Designing a minibinder against YxiS

A phenylalanine sits at the very end of a helix on YxiS, a protein from Bacillales, offering its aromatic ring to a partner. It belongs to a largely helical site where hydrophobic side chains mingle with charged ones, and that site is our target.

The target sequence is: MEYESREDFIIKKYQQDEETMVRVFVQWCVNHKIDPLALYTAAYPSQAENQLLKTAMEETEAFEYDIGGDVLLEVLQSFGNDDLAFEVANAMEKLPREE

Our starting minibinder, 70 residues long, is: SPEGRRQRRIRSLEFLLKLARQARRNHQEVEAVLEASGDDVGAELAFARRKIADFERRIRFYEREIAALQ

Predicted complex (target, then binder):
Amino acid sequence: MEYESREDFIIKKYQQDEETMVRVFVQWCVNHKIDPLALYTAAYPSQAENQLLKTAMEETEAFEYDIGGDVLLEVLQSFGNDDLAFEVANAMEKLPREE
Amino acid sequence: SPEGRRQRRIRSLEFLLKLARQARRNHQEVEAVLEASGDDVGAELAFARRKIADFERRIRFYEREIAALQ
Repeated sequence: MEYESREDFIIKKYQQDEETMVRVFVQWCVNHKIDPLALYTAAYPSQAENQLLKTAMEETEAFEYDIGGDVLLEVLQSFGNDDLAFEVANAMEKLPREE
Repeated sequence: SPEGRRQRRIRSLEFLLKLARQARRNHQEVEAVLEASGDDVGAELAFARRKIADFERRIRFYEREIAALQ
């Protein structure tokens, strides 16, 4: 068993939170035939490549779960991802009306 | 079918509920580690507690939505 500092433990937990957010985000994107990388890059243009995003894109099948756009925006805002929420809201405006 | 659509919605809400419960647990574990610390961590502790409250609110929402569909 390796010792883990308090800071490393907390960082790990927040990384698990990021994984959760990314899974929901990618599911919504795939369901609507939107490239998650395009939106993520638009929101965070100076960030390095995100491996959680790549993994989620490889593992997510369309319509595995139905994610509402409103639910996704709430999730993104809960995780403090306002820039990504803005890009999602813009992409939602371009979708055909659902109903 | 209407029953098929209802079951898919329940499954999707259960997925979101599972994720919200995991996020709450993550922040509860962070809270516990910070509380055990002898350090001045008031801001970090307040953040963890706010996140716990946020996810508890989401959990209650998903639970109510599932109950309404059953």

The structures are computed, and every change in binding reflects a model's prediction for the interface, with nothing measured.

The binder's first helix runs along the site, from the target's Y65 and I67, past T20 and D17, to F9 and R6. Its second helix meets the target's Y14, E74, S78 and that phenylalanine, F79. Every substitution is in the binder, and each design is made from the best so far, which we call the baseline.

For the L19S variant, the predicted binding affinity declines sharply. The binder's L19, midway along the first helix, rests against the target's T20. With serine there, the model cannot place the binder with confidence. A small polar side chain probably leaves bare a surface that leucine covers, so we keep leucine.

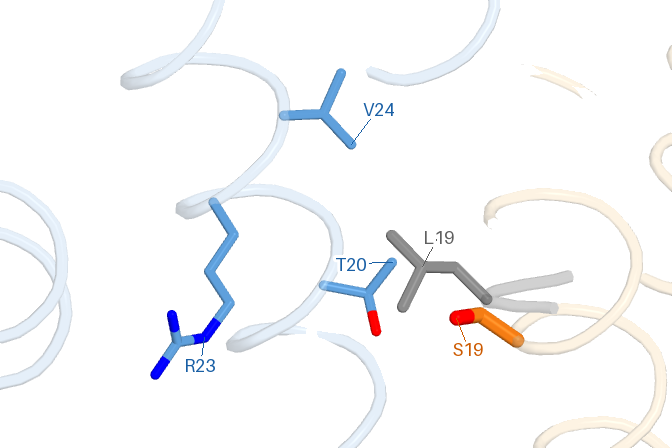
L19S beside the target's T20, R23 and V24, with the old side chain gray, the new one orange and target residues blue. These views use one predicted model apiece and draw its polar contacts as dashes; the text counts only contacts that most of the models share.

The next substitution is V33Q, and predicted binding is about unchanged relative to the baseline. Valine, late in the first helix, lies against the target's R6 and F9, while glutamine keeps only F9. This position seems to tolerate a longer, polar side chain, but without a gain, valine stays.

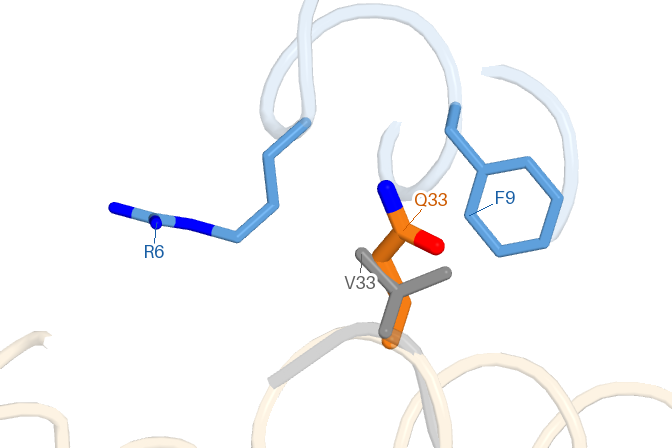
V33Q with the target's R6 and F9.

If F15V+N26Q is tested, it is expected to come out behind the baseline. The binder's F15 spreads across the target's R23, Y65 and I67, whereas the smaller valine only grazes V71. The binder's N26 leans on the target's K13 and hydrogen bonds to Q16 and D17, and glutamine retains just the bond to Q16. The binder also shifts its seat. Either substitution could be responsible, and we take neither.

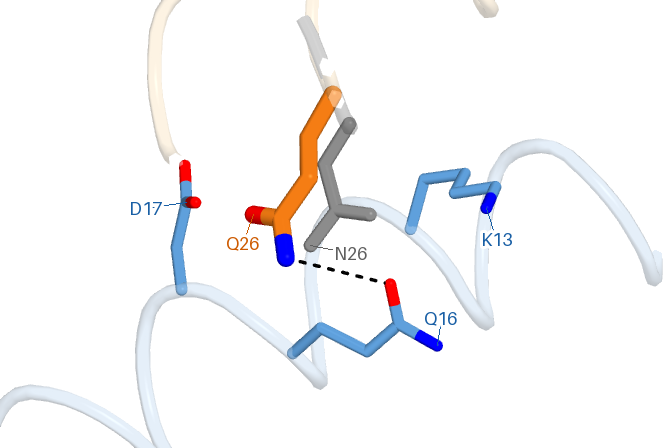
N26Q with the target's K13, Q16 and D17.

For the L16N variant, the computed affinity falls steeply. The binder's L16 nestles among the target's V24, I67 and V71, and with asparagine no reliable arrangement of the complex emerges. An amide wants hydrogen bonding partners, which this hydrophobic patch is presumably unable to supply. Leucine stays.

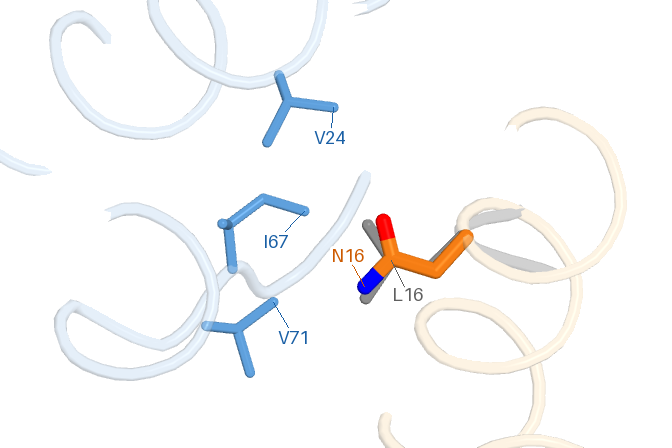
L16N, laid onto the earlier design's pose, with the target's V24, I67 and V71.

With R9E, the predicted call is greatly improved relative to the baseline. Yet neither arginine nor glutamate at this first-helix position makes lasting contact with the target. Elsewhere, the binder's F55 gains contact with the target's S78, but the contacts do not explain so large a change. Perhaps glutamate steadies the arginine-rich start of the helix. We carry R9E forward as the new baseline.

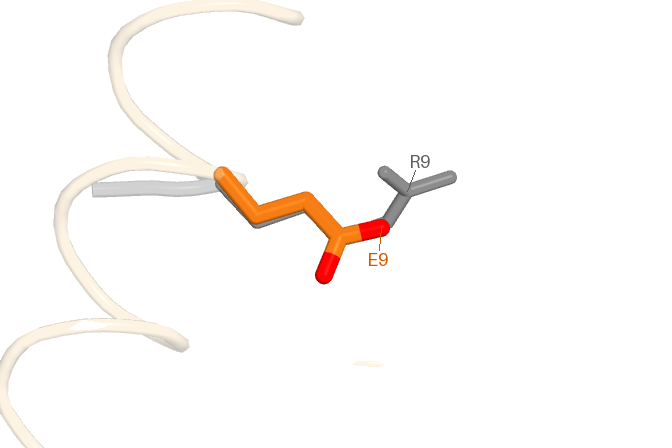
R9E, with no target residue close enough to be drawn.

Put A23G+V30T to the test, and it is predicted to land far behind the baseline. The binder's A23 touches the target's F79, while glycine merely brushes D17. The binder's V30 sits against the target's I10 and K13, and threonine keeps only I10. The bond from the binder's N26 to the target's D17 goes too. Glycine may loosen the helix and threonine may suit a nonpolar spot poorly, but we cannot separate their effects. Both are dropped.

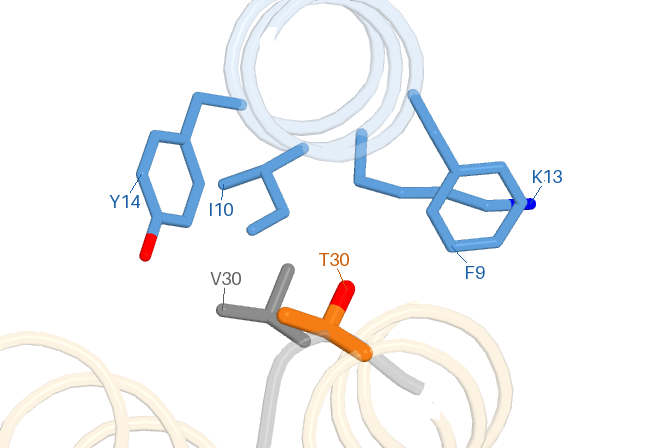
V30T with the target's F9, I10, K13 and Y14.

For the F55I variant, the modelled affinity declines. From the second helix, the binder's F55 lies against the target's S78 and F79. Isoleucine holds on to neither, and the binder's A23 loses F79 as well. The aromatic ring probably supplies the reach and breadth to meet the target's own ring, so we retain it.

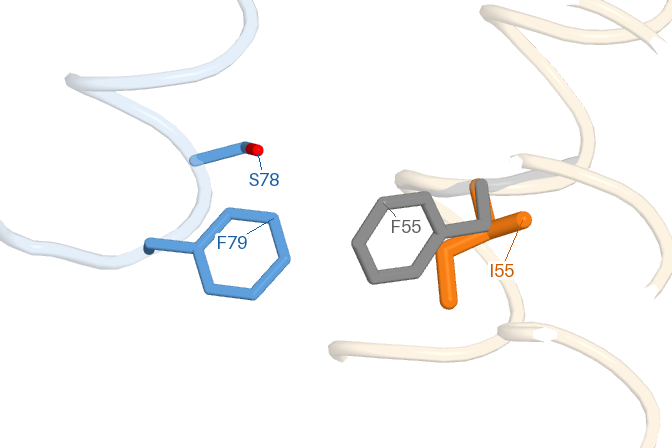
F55I with the target's S78 and F79.

Now the substitution is R8Y, and predicted binding is improved relative to the baseline. Near the start of the first helix, the binder's R8 forms a salt bridge with the target's D66. Tyrosine instead settles against the target's F63, Y65 and D66, hydrogen bonding to the backbone of F63 and D66. A broader fit against this stretch seems to be worth more than the charge pair. R8Y joins R9E in the baseline.

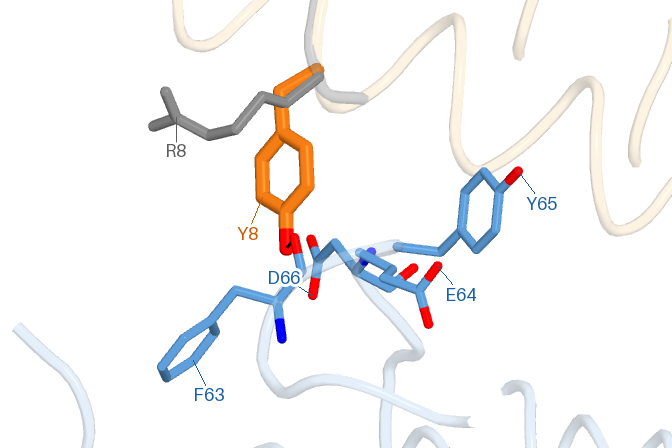
R8Y with the target's F63, E64, Y65 and D66.

If L16N+D54E is tested, it should, by prediction, trail the baseline badly. The binder's residue 16 leaves the target's V24 and I67 and, as asparagine, lies against E74. In the second helix, D54 only skims the target's S78, and glutamate finds no regular partner. The binder's Y8 also loses the target's F63 and Y65. Since L16N alone was already damaging, it is the likelier cause, and we keep neither substitution.

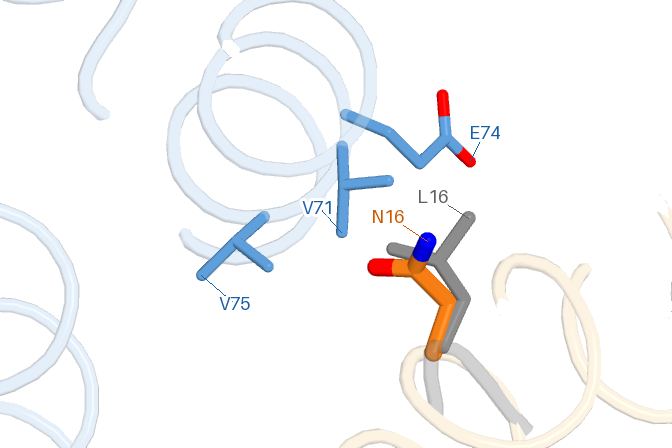
L16N with the target's V71, E74 and V75, the old binder laid onto the new pose.

For the E29D variant, the predicted affinity holds roughly steady. The binder's E29, on the first helix, touches the target's F9 and forms a salt bridge with K13. The shorter aspartate preserves both and also rests against K13. Either acid apparently serves this lysine, and the baseline keeps glutamate.

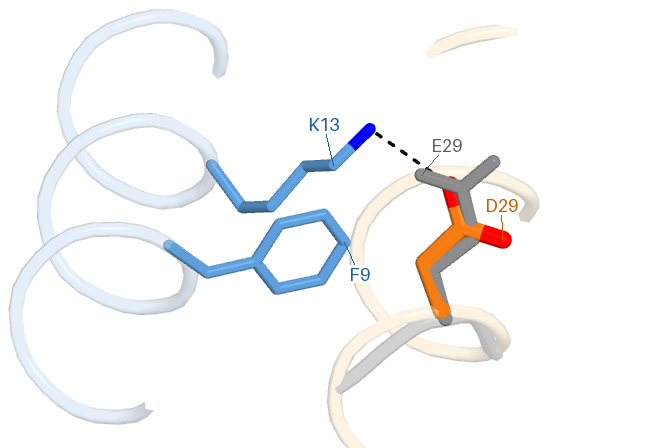
E29D with the target's F9 and K13.

With R11V+L16Y, the computed call is much weakened relative to the baseline. The binder's R11 has only a glancing contact with the target's Y65, which valine gives up. Tyrosine at 16 lies against the target's V71, E74 and V75 in place of V24 and I67, and the binder's Y8 loses its bonds to the target's backbone. The ring may be too bulky for leucine's seat, though this pair cannot establish that. We discard both.

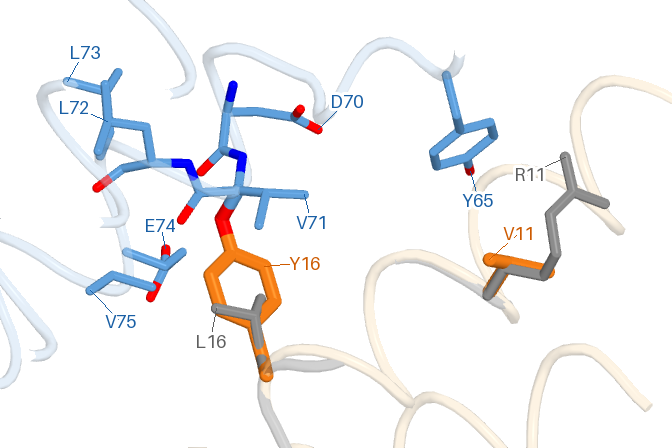
R11V+L16Y with the target's Y65 and D70 through V75, the old binder laid onto the new pose.

If Y8M is tested, it is expected to come out about level with the baseline. Methionine still lies against the target's Y65 and D66, but gives up F63 and tyrosine's hydrogen bonds. That refines our reading of position 8: a sizeable uncharged side chain covering the loop may matter more than those bonds. Tyrosine stays.

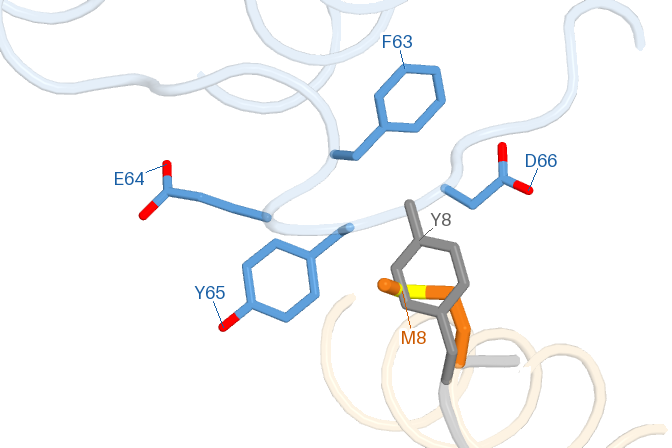
Y8M with the target's F63, E64, Y65 and D66.

For the R11H+F47Y variant, the modelled affinity hardly moves. Histidine at 11 loses arginine's faint touch on the target's Y65, while tyrosine at 47, in the second helix, meets the target's Y14 as phenylalanine does. The binder's F15 and L16 gain contact with the target's V71, and its Y8 slips off F63 and Y65. These changes may offset one another, and the baseline stands.

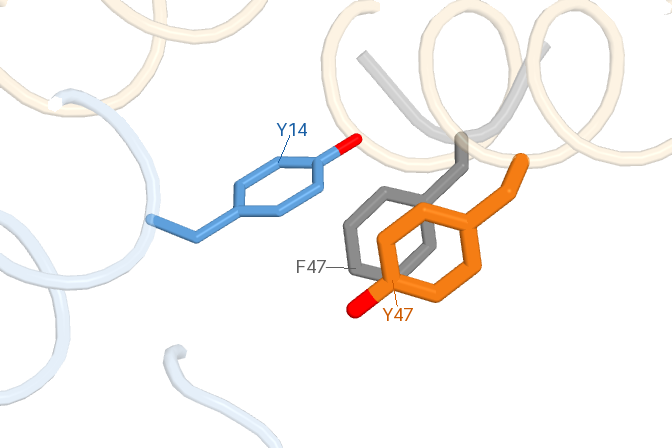
F47Y with the target's Y14.

The substitutions are now A23P+E63K, and predicted binding is improved relative to the baseline. Proline, like alanine, touches the target's F79, and the binder's position 63, in the second helix, stays clear of the target with either charge. The binder's F15 gains the target's V24 and V71, while its Y8 trades F63 and Y65 for a hydrogen bond to D70. Proline often bends a helix and might reseat this one, but the charge reversal could also contribute. Both enter the baseline.

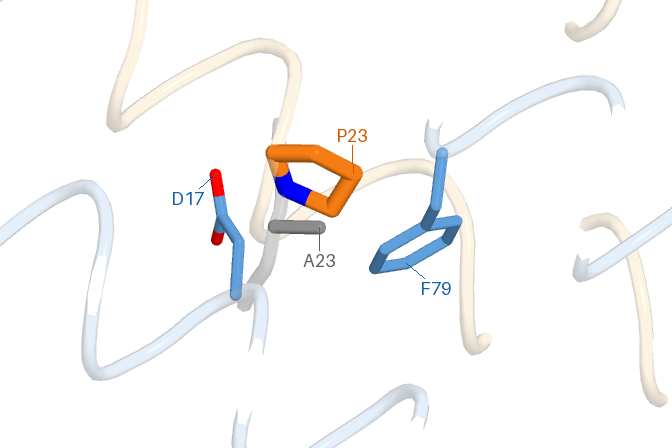
A23P with the target's D17 and F79.

Should Y8I+L16I be tested, the prediction puts it far behind the baseline. Isoleucine at 8 loses the bond to the target's D70 and just grazes D66. The binder's L16, now against the target's V71 and E74, meets V71 and V75 as isoleucine. Nearby, the binder's L19 loses the target's V75 and F79. Branching close to the backbone may disturb how the helix sits, though we cannot say which position matters more. Neither is kept.

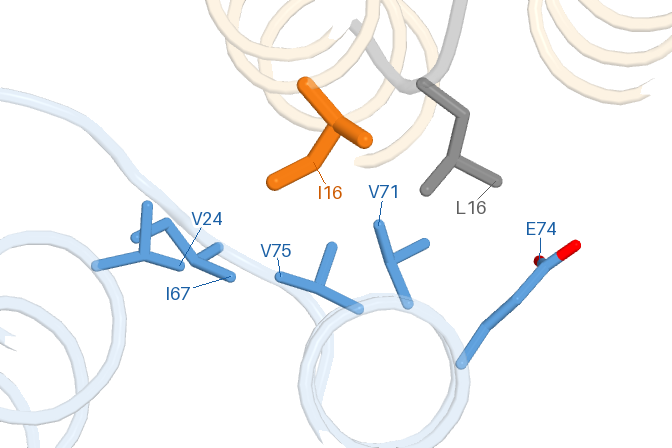
L16I with the target's V24, I67, V71, E74 and V75.

For the P23V variant, the predicted affinity drops. Valine keeps proline's contact with the target's F79 and adds D17. However, the binder's Q22 loses its hydrogen bonds to the target's D17 and the backbone of Q16, and the binder's L19 loses V24. Proline's value may lie in how it positions its neighbors, so it stays.

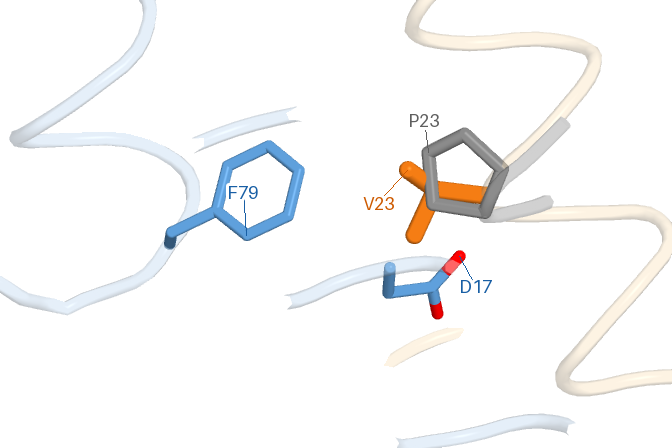
P23V with the target's D17 and F79.

With Y62L, the computed call is severely weakened relative to the baseline. The binder's Y62, late in the second helix, hydrogen bonds to the target's E74. Leucine has no hydroxyl to offer and makes no lasting contact, and the binder's L19 comes away from the target's T20, V24 and F79. Tyrosine probably helps hold the wider interface in place, and we retain it.

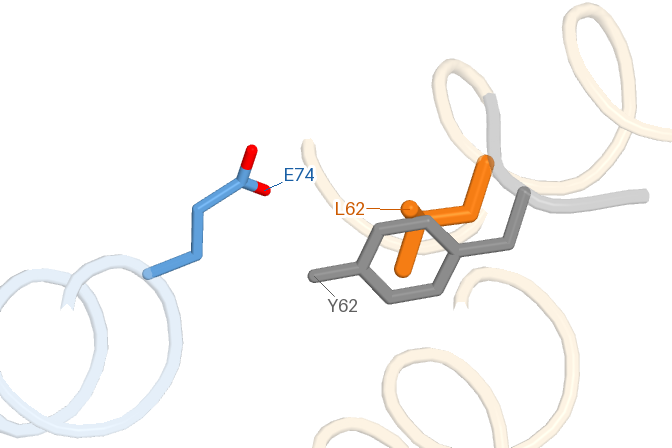
Y62L with the target's E74.

The best design overall is therefore R8Y+R9E+A23P+E63K, with a confidently modelled interface and predicted binding far better than the start.

Its sequence is: SPEGRRQYEIRSLEFLLKLARQPRRNHQEVEAVLEASGDDVGAELAFARRKIADFERRIRFYKREIAALQ

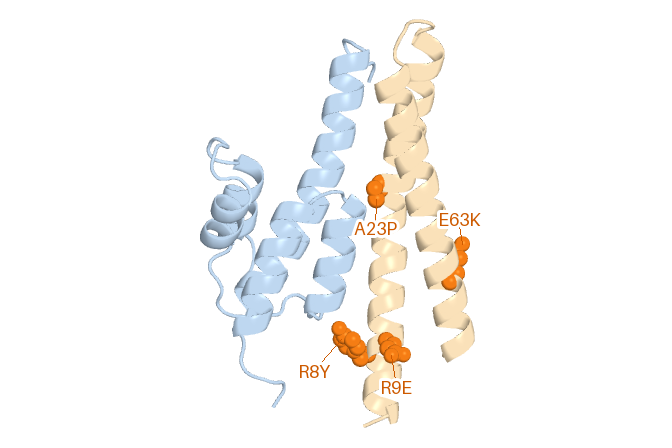
The whole final complex, with the target pale blue, the binder pale orange and side chains that differ from the start as orange spheres.

So what does YxiS want? The predictions favor a hydrophobic center, with leucines at binder positions 16 and 19 covering the target's T20, V24, V71, V75 and F79. The binder's F15 lies alongside, though its substitution was never tested alone. From the second helix, they favor phenylalanine at 55 against the target's S78 and F79, and tyrosine at 62 bonding to E74.

Around that center, the favored binder has tyrosine or methionine at 8, glutamate at 9 despite its lack of contact, and proline over valine at 23, proline's gain having come together with lysine at 63. It retains Q22 and N26 as polar partners for the target's Q16 and D17, and V30 against I10. There is latitude at 29, where either acid pairs with the target's K13, at 33, and apparently at 47, where either aromatic tried meets Y14.

The predictions argue against small polar residues at 16 or 19, and against aliphatic replacements for the rings at 55 and 62. Even tyrosine or isoleucine at 16 deserves caution, as does glycine at 23 or threonine at 30, although each of these was tried only alongside another substitution.